Biochemist: What is the target, and where does the binder sit on it?

Structural biologist: It is an Fe/B12 periplasmic-binding domain-containing protein from Bacillaceae. The binder, a nanobody, is modelled against a helical surface of hydrophobic and acidic residues, beside an arginine-bearing loop. All structures and outcomes here come from a structure prediction model, without experimental confirmation.

Biochemist: The target sequence is: MWQQLQSLLKRNETASVFIFDRGRRLYVMGYTGLPTSLYHSSGFQPGELVKKIIDAEQGYKEITLDLIPDYAGDRIFLLLPENPLSKLATMELMESPLWHSLPAVKNGHAYLVDAVKWNSSDAFTREKLMGVLPRLLGQSP

The starting nanobody is: QVQLVESGGGLVQAGGSLRLSCAASGSLSDMSLMGWYRQAPGKQRELVAAIASSGIAIYADSVKGRFTLSRDNAKNTVYLQMNSLKPEDTAVYYCNVNDDEEYWGQGTQVTVSS

Predicted complex (target, then binder):
């Protein structure tokens, strides 16, 4: 699966995964959820700050919105939560000047992804994700 | 510290209208979410509507088309225009502000008689 995607990736591209939960509280994912499918030797790498979360054996870490640029990778997976207020926060972030200033967003490499469907560590979710990735990663700004 | 001042509740006949206001004292970030929840006796508090500083709003299915939420960022104030009120809209309405912290109003009673 990753071999088929390599034509869409640059070598050593980083990715980061963000989600709002419990209102507008923002989290960057570490070693659990969607990252378990993204971080692969032939796939994406965590950025330096995300790697620190993973090395500390944290599944995720709450951050303030002003820290998004520090955690953002070459590609961004923004998870859309089911909770209505957190969903609103997600949409508001996407409208913000902060979001539009991010290199990944300017380059068309920020993806809105359903949290219920994709933020699981199970093999079934991973298989479904690998089927959708070619389309997501092939999209241009 | 943010404090919320609610106004506009009361008693109204079915089919009538009310306008709720909630003013936040203090500073809010430009990522703050403001809105209204309601709680009827014996029921859980439920989201009615919420609005972001950009003006993007969401509504509970039960109030779509009848309620309109607006926000004045200069005054840190939200307004809930409630039209075509029904007896099932009877509840205590709570202003809610979700910023770095979550803040709640004291609640204002809305009673819709048949």
């Amino acid at each position: 699966m990753w071999q088929q995607l390599q034509s869409l990736l640059k070598r050593n591209e980083t990715a980061s995964v963000f989600i709002f939960d419990r209102g507008r509280r923002l989290y960057v994912m570490g070693y659990t959820g969607l990252p378990t499918s993204l971080y692969h030797s032939s796939g994406f790498q965590p950025g330096e700050l995300v790697k620190k979360i993973i090395d500390a054996e944290q599944g995720y870490k709450e951050i303030t919105l002003d820290l998004i640029p520090d955690y953002a990778g070459d590609r961004i997976f923004l998870l859309l939560p089911e909770n209505p207020l957190s969903k609103l926060a997600t949409m508001e972030l996407m409208e913000s000047p902060l979001w539009h200033s991010l290199p990944a967003v300017k380059n068309g490499h920020a993806y809105l992804v359903d949290a219920v469907k994709w933020n699981s560590s199970d093999a079934f979710t991973r298989e479904k994700l690998m089927g959708v990735l070619p389309r997501l990663l092939g999209q241009s700004p | 510290q943010v404090q919320l001042v609610e106004s506009g509740g009361g008693l109204v006949q079915a089919g009538g209208s009310l306008r709720l206001s909630c003013a936040a004292s203090g500073s809010l970030s430009d990522m703050s979410l403001m809105g209204w929840y309601r709680q009827a006796p014996g029921k859980q508090r439920e989201l009615v509507a919420a609005i972001a500083s950009s003006g993007i709003a969401i509504y509970a299915d039960s109030v779509k088309g009848r309620f309109t939420l607006s926000r004045d960022n200069a005054k840190n104030t939200v307004y809930l225009q409630m039209n075509s009120l029904k007896p099932e809209d009877t509840a205590v309405y709570y202003c809610n502000v979700n910023d770095d912290e979550e803040y709640w109003g004291q609640g204002t009673q809305v009673t819709v008689s048949s």

Numbering each chain sequentially, with no antibody scheme, what touches what?

Structural biologist: In CDR1, Met31 and Leu33 lie against target Arg24 and nearby leucines. CDR2 follows the target helix from Pro84 to Glu95. In CDR3, Asn98, Asp99 and Asp100 gather around target Arg24. This is our initial baseline, meaning the best design so far, on which each change is made.

Biochemist: What does p.Asn98Asp do in CDR3?

Structural biologist: It is predicted to be tolerated, scoring about level with the baseline, which stays. Asp98 keeps the hydrogen bond to the backbone of target Arg24 and trades contact with target Leu85 for a salt bridge to Arg25. The cost of stripping water from a charged group may offset that gain.

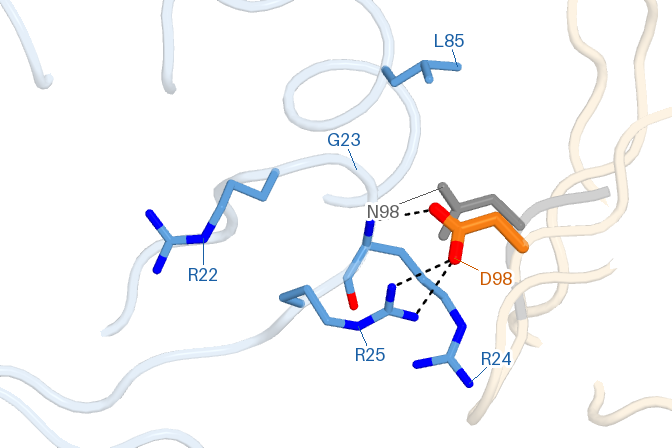
The p.Asn98Asp change, with the old side chain gray, the new one orange, and target residues including Arg24, Arg25 and Leu85 blue. Here and below, any dashes link polar atoms that lie close in one sampled model; only those that persist from model to model count as bonds in the text.

Biochemist: And p.Ile58Leu in CDR2?

Structural biologist: Predicted affinity decreases sharply. Ile58 rests against target Pro84 and Leu88, but with leucine the nanobody cannot be placed reliably. The two side chains are equal in size, so the position of the branch may matter.

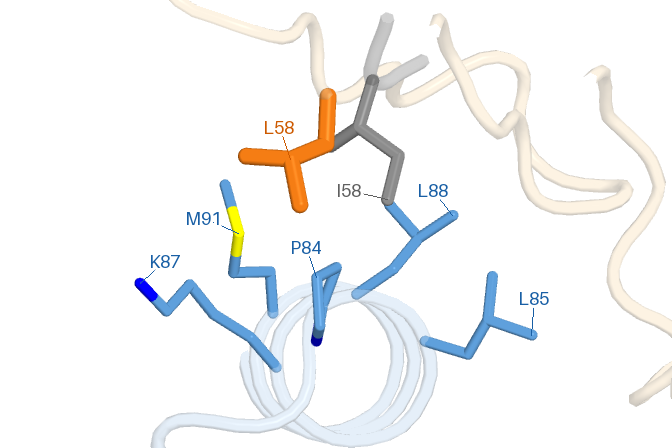
Binder p.Ile58Leu beside target Pro84, Leu85 and Leu88.

Biochemist: What about p.Ile56Arg, in the same loop?

Structural biologist: It is expected to help, and becomes the baseline. Isoleucine touches target Leu88, Met91 and Glu95. Arginine keeps the first two contacts and forms salt bridges with target Glu92 and Glu95. A long hydrocarbon stem with a positive tip seems to suit this greasy, acidic helix, although binder Ser53 and the Ser54 backbone lose their hydrogen bonds to Glu92.

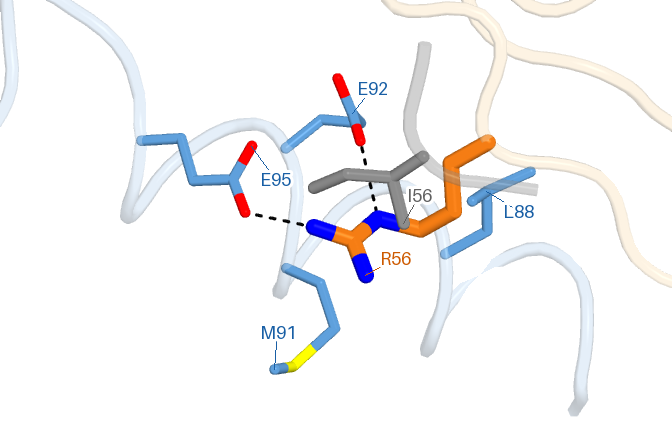
Binder p.Ile56Arg with target Leu88, Met91, Glu92 and Glu95.

Biochemist: With Arg56 in place, how does p.Asn98Asp/p.Asp99Trp fare?

Structural biologist: It scores far below the baseline and has no dependable binding arrangement. In the baseline, Asn98 hydrogen-bonds to the backbone of target Arg24 while Asp99 pairs with its charge. A bulky, neutral tryptophan cannot supply that pairing, a plausible cause, though the changes are not separated here.

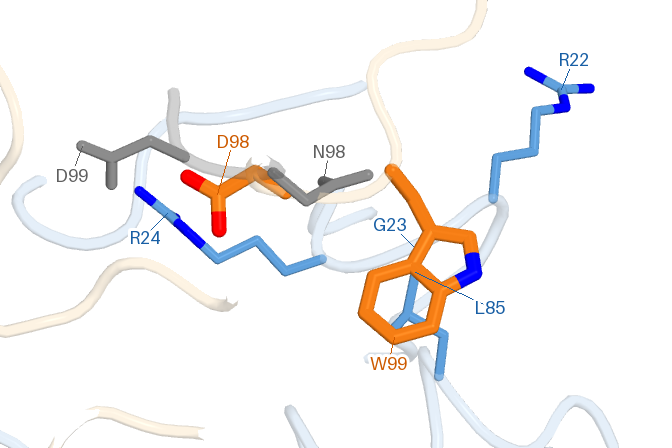
Binder p.Asn98Asp/p.Asp99Trp laid onto the earlier design's pose, near target Arg24 and Leu85.

Biochemist: What happens with p.Ala50Ile/p.Asn98Thr?

Structural biologist: The pair is predicted to be very damaging, leaving the complex uncertain. Ala50 in CDR2 only grazes target Leu85 and Leu88, but that need not mean isoleucine fits. Threonine might also fall short of the target Arg24 backbone that Asn98 reaches. Either could be responsible.

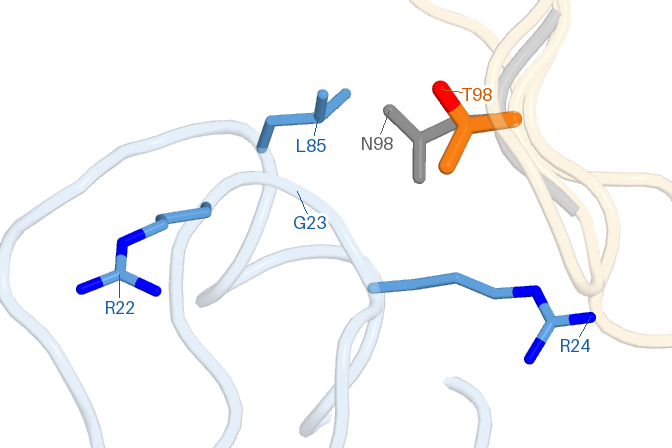
Binder p.Asn98Thr overlaid on the earlier design's pose, near target Gly23, Arg24 and Leu85.

Biochemist: And two serines, p.Arg56Ser/p.Asp100Ser?

Structural biologist: They are expected to hurt badly. Arg56 bridges to target Glu92 and Glu95, and Asp100 to target Arg24. Short, neutral serines cannot form salt bridges, which may be why no convincing pose emerges.

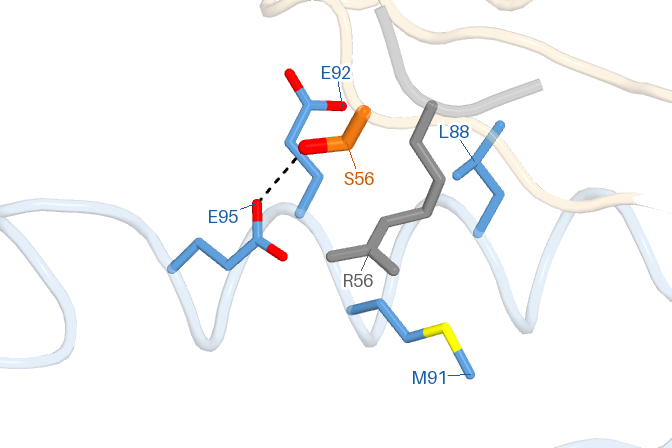
Binder p.Arg56Ser facing target Glu92 and Glu95.

Biochemist: How about p.Met31Val/p.Asn98Asp?

Structural biologist: Predicted affinity increases greatly, and both changes join Arg56 in the baseline. Val31 retains methionine's contacts with target Leu65, Glu92 and Leu93 and its backbone hydrogen bond to Arg24. It stops packing against that arginine but gains target Phe20 and Ala89. Asp98 keeps its predecessor's hydrogen bond, leans on target Arg24 and adds a salt bridge to Arg25. Binder Ile58 shifts from target Leu88 to Leu85, which framework Leu47 now touches too.

Compact valine may seat the nanobody more snugly. However, Asp98 alone makes little difference in the starting design and Val31 never appears as a single change, so the credit belongs to the pair.

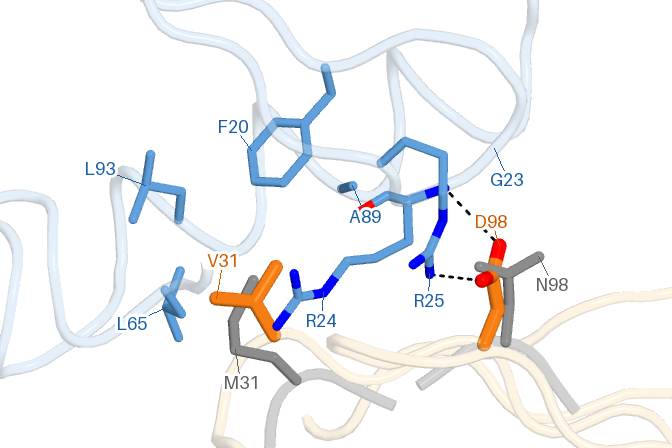
Binder p.Met31Val/p.Asn98Asp among target Phe20, Arg24, Arg25, Leu65, Ala89 and Leu93.

Biochemist: From there, what does p.Arg56Tyr do?

Structural biologist: It is predicted to be very harmful, with no trustworthy placement. Tyrosine could in principle cover target Leu88 as arginine does, but it has no positive charge for target Glu92 and Glu95. That suggests size alone is insufficient here.

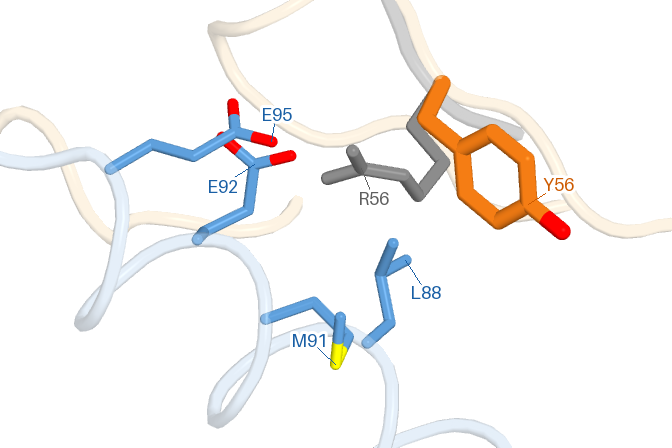
Binder p.Arg56Tyr laid onto the earlier design's pose, beside target Leu88, Glu92 and Glu95.

Biochemist: And p.Val31Phe/p.Leu33Ile in CDR1?

Structural biologist: That design scores below the baseline. Phe31 still meets target Leu65 and Leu93, but exchanges Phe20, Ala89 and Glu92 for target Ser96 and Leu98. Ile33 keeps target Leu85 and Leu88 while swapping Arg24 for Ala89. Binder Ser29 and Asp100 also lose hydrogen bonds, to target Arg24 and Leu65 respectively. The new shapes may nudge the loops out of register.

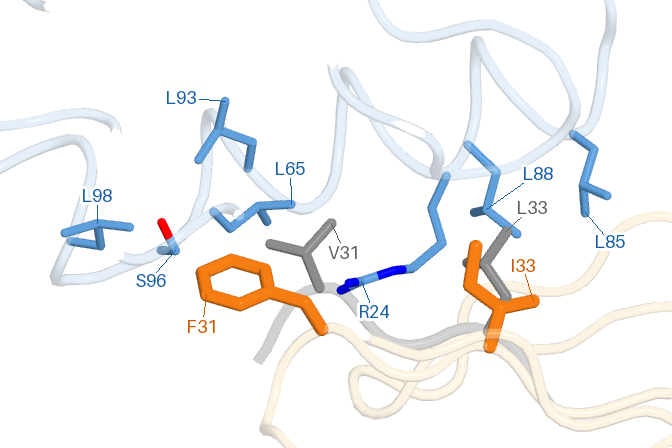
Binder p.Val31Phe/p.Leu33Ile with target Arg24, Leu65, Leu88, Leu93 and Ser96.

Biochemist: What comes of p.Asp100Gln?

Structural biologist: Predicted affinity decreases steeply, and the docking becomes uncertain. Baseline Asp100 forms a salt bridge with target Arg24, touches Thr64, and hydrogen-bonds to the Leu65 backbone and, through its own backbone, to Arg25. Glutamine would remove a possible repulsion from nearby target Asp66, but the acid's favorable contacts apparently count for more.

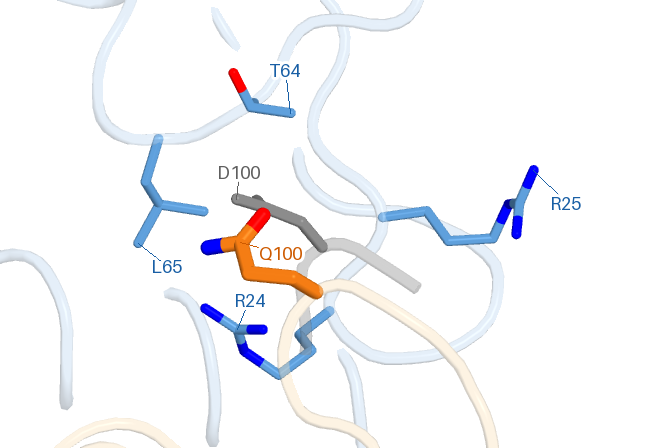
Binder p.Asp100Gln near target Arg24, Arg25, Thr64 and Leu65.

Biochemist: And next door, p.Asp99Asn?

Structural biologist: This scores far below the baseline. Asp99 has a salt bridge to target Arg24 and a backbone hydrogen bond to Arg25, whereas asparagine merely brushes Arg24. Binder Val31 also loses target Phe20, and Asp100 its bond to target Leu65. Asparagine is nearly the same shape as aspartate, which points to charge.

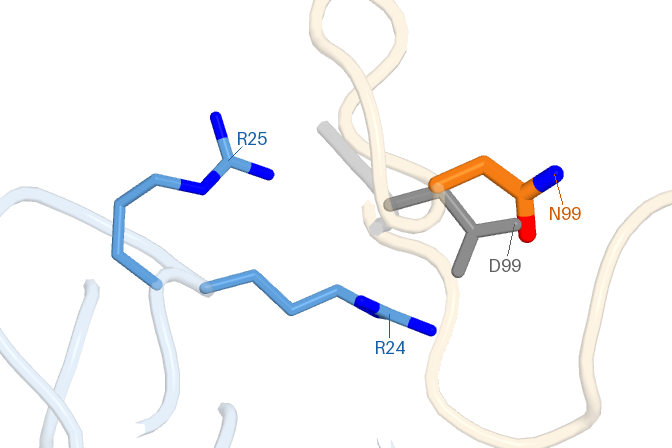
Binder p.Asp99Asn beside target Arg24 and Arg25.

Biochemist: What is the prediction for p.Asp30Phe/p.Ala52Arg?

Structural biologist: Together they are expected to hurt severely, and no reliable complex results. Asp30 in CDR1 sits at the fringe, by target Ser96 and Pro97, while Ala52 in CDR2 tucks against target Leu88 and Glu92. Arginine might crowd that spot despite the attractive charge, though phenylalanine could share the blame.

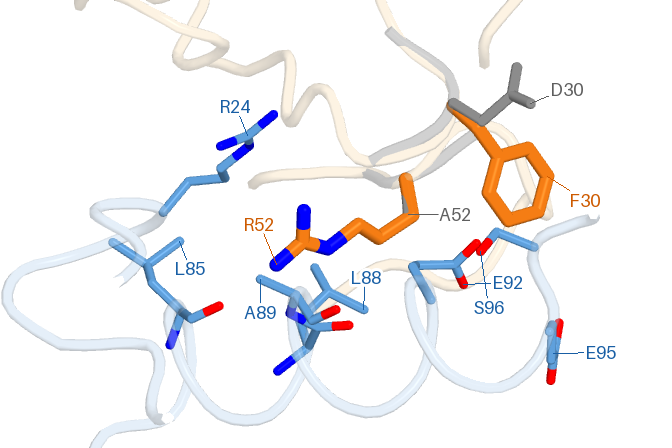
Binder p.Asp30Phe/p.Ala52Arg overlaid on the earlier design's pose, with target Leu88, Glu92 and Ser96.

Biochemist: How does p.Arg56Ser/p.Asp99Val compare?

Structural biologist: It is predicted to be highly damaging, and the nanobody's position is unresolved. Serine cannot reproduce the salt bridges to target Glu92 and Glu95, nor valine the one to Arg24. Both losses probably contribute, in unknown proportions.

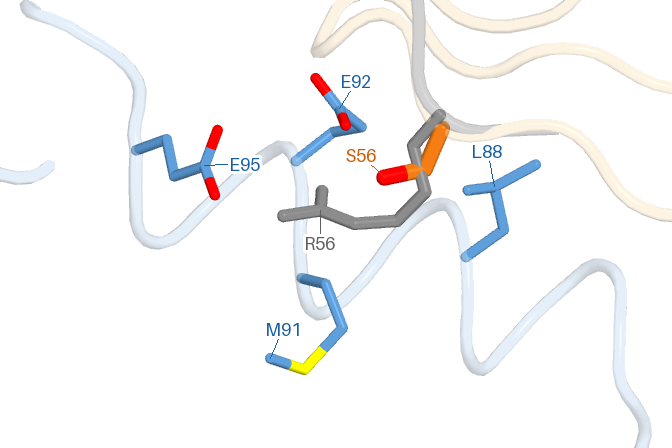
Binder p.Arg56Ser laid onto the earlier design's pose, near target Glu92 and Glu95.

Biochemist: What about p.Asp100His?

Structural biologist: Histidine scores far below aspartate, with no credible pose to inspect. Like glutamine, it is larger and lacks the negative charge that pairs with target Arg24, so both results suggest a preference for a small acid.

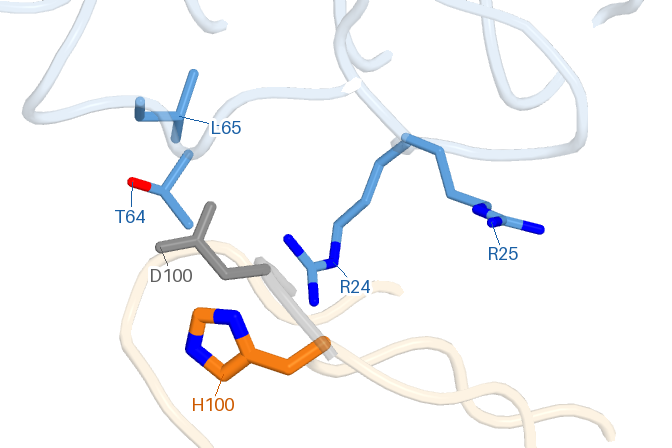
Binder p.Asp100His with target Arg24, Arg25, Thr64 and Leu65.

Biochemist: And p.Ile58Tyr?

Structural biologist: Predicted affinity decreases markedly. Isoleucine touches target Pro84 and Leu85, while tyrosine keeps only Pro84. Binder Val31 loses target Phe20 and Leu93, and Leu33 loses target Arg24, although Asp99 gains a backbone hydrogen bond to that arginine. The ring may tilt the whole interface.

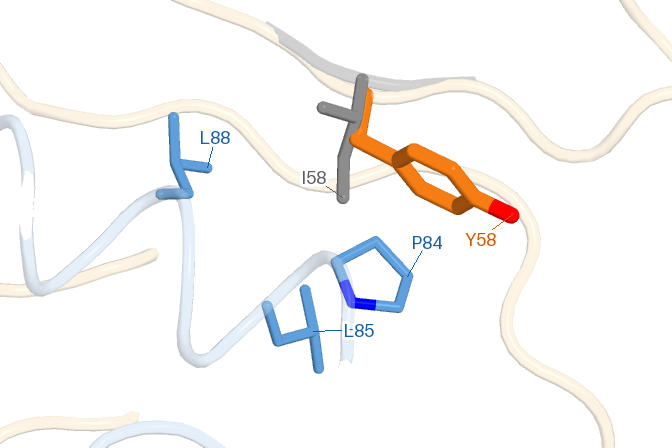
Binder p.Ile58Tyr beside target Pro84, Leu85 and Leu88.

Biochemist: How does p.Asp99Ser fare?

Structural biologist: It is predicted to be very harmful. The backbone hydrogen bond to target Arg25 survives, but the salt bridge to Arg24 goes, as does binder Val31's contact with target Phe20. Backbone bonding seems a poor substitute for the charge.

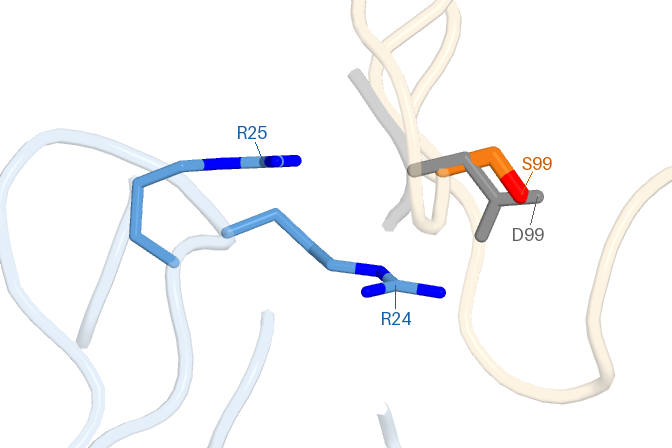
Binder p.Asp99Ser near target Arg24 and Arg25.

Biochemist: What does p.Leu33Gly do?

Structural biologist: It is expected to hurt greatly, and leaves the binding mode undefined. Leu33 nestles among target Arg24, Leu85 and Leu88, between the loop and the helix. Glycine would probably leave a hollow and loosen CDR1.

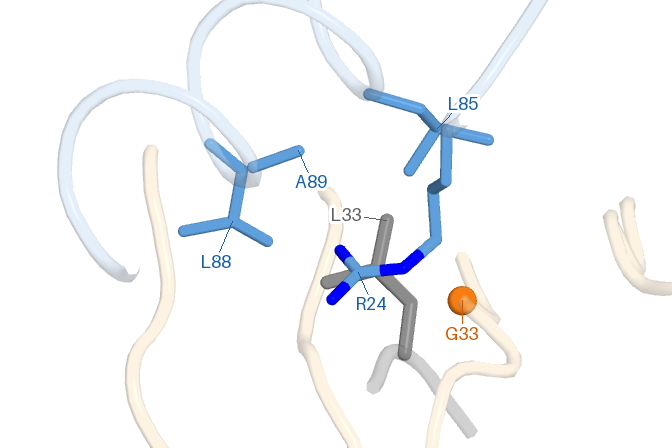
Binder p.Leu33Gly with target Arg24, Leu85, Leu88 and Ala89.

Biochemist: And p.Asp99Glu?

Structural biologist: It scores far below the baseline. Despite keeping the charge, glutamate loses the salt bridge to target Arg24, and its backbone hydrogen bond moves from Arg25 to Arg24. Binder Val31 also loses target Phe20 and Ala89. Side-chain length evidently matters here, presumably because one extra methylene misplaces the acid.

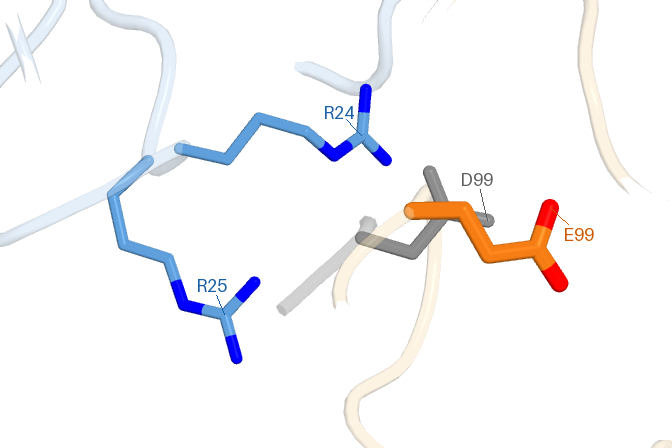
Binder p.Asp99Glu facing target Arg24 and Arg25.

Biochemist: Which design is best overall?

Structural biologist: The one carrying p.Met31Val/p.Ile56Arg/p.Asn98Asp. It scores far above the start, and its interface is predicted with confidence. Its sequence is: QVQLVESGGGLVQAGGSLRLSCAASGSLSDVSLMGWYRQAPGKQRELVAAIASSGRAIYADSVKGRFTLSRDNAKNTVYLQMNSLKPEDTAVYYCNVDDDEEYWGQGTQVTVSS

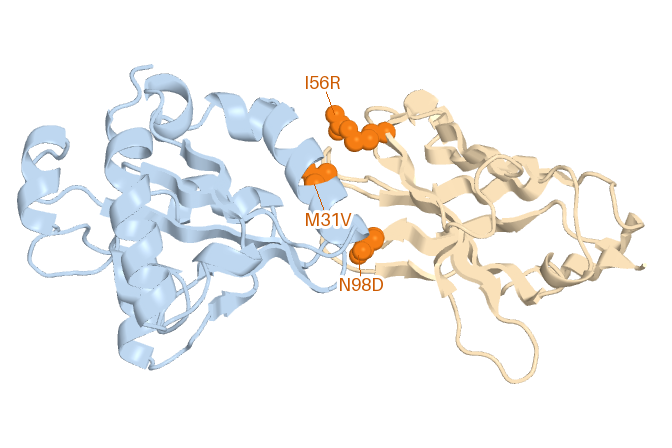
The whole final complex, with the target pale blue, the binder pale orange, and the changed side chains Val31, Arg56 and Asp98 as orange spheres.

Biochemist: So what does this target want from a binder?

Structural biologist: The predictions favor a closely fitted hydrophobic center flanked by complementary charges. On one side, binder aspartates at 98, 99 and 100 surround target Arg24 and Arg25. Asp99 appears to need both its charge and its short reach, and Asp100 outperforms glutamine and histidine, while Asp98 is part of a gain only alongside Val31. On the other side, binder Arg56 offers a long, positive side chain to target Glu92 and Glu95.

Between and beside them, the predictions favor aliphatic side chains: Val31 against target Phe20, Leu65 and Leu93, Leu33 against target Leu85 and Leu88, and Ile58 against target Pro84 and Leu85. They argue against removing the salt bridges, emptying binder position 33 or putting tyrosine at 56 or 58. Extra bulk at 31, 50 and 52 also looks unfavorable, though that evidence comes only from paired changes. Even conservative swaps, such as leucine at 58 or glutamate at 99, carry a large predicted cost.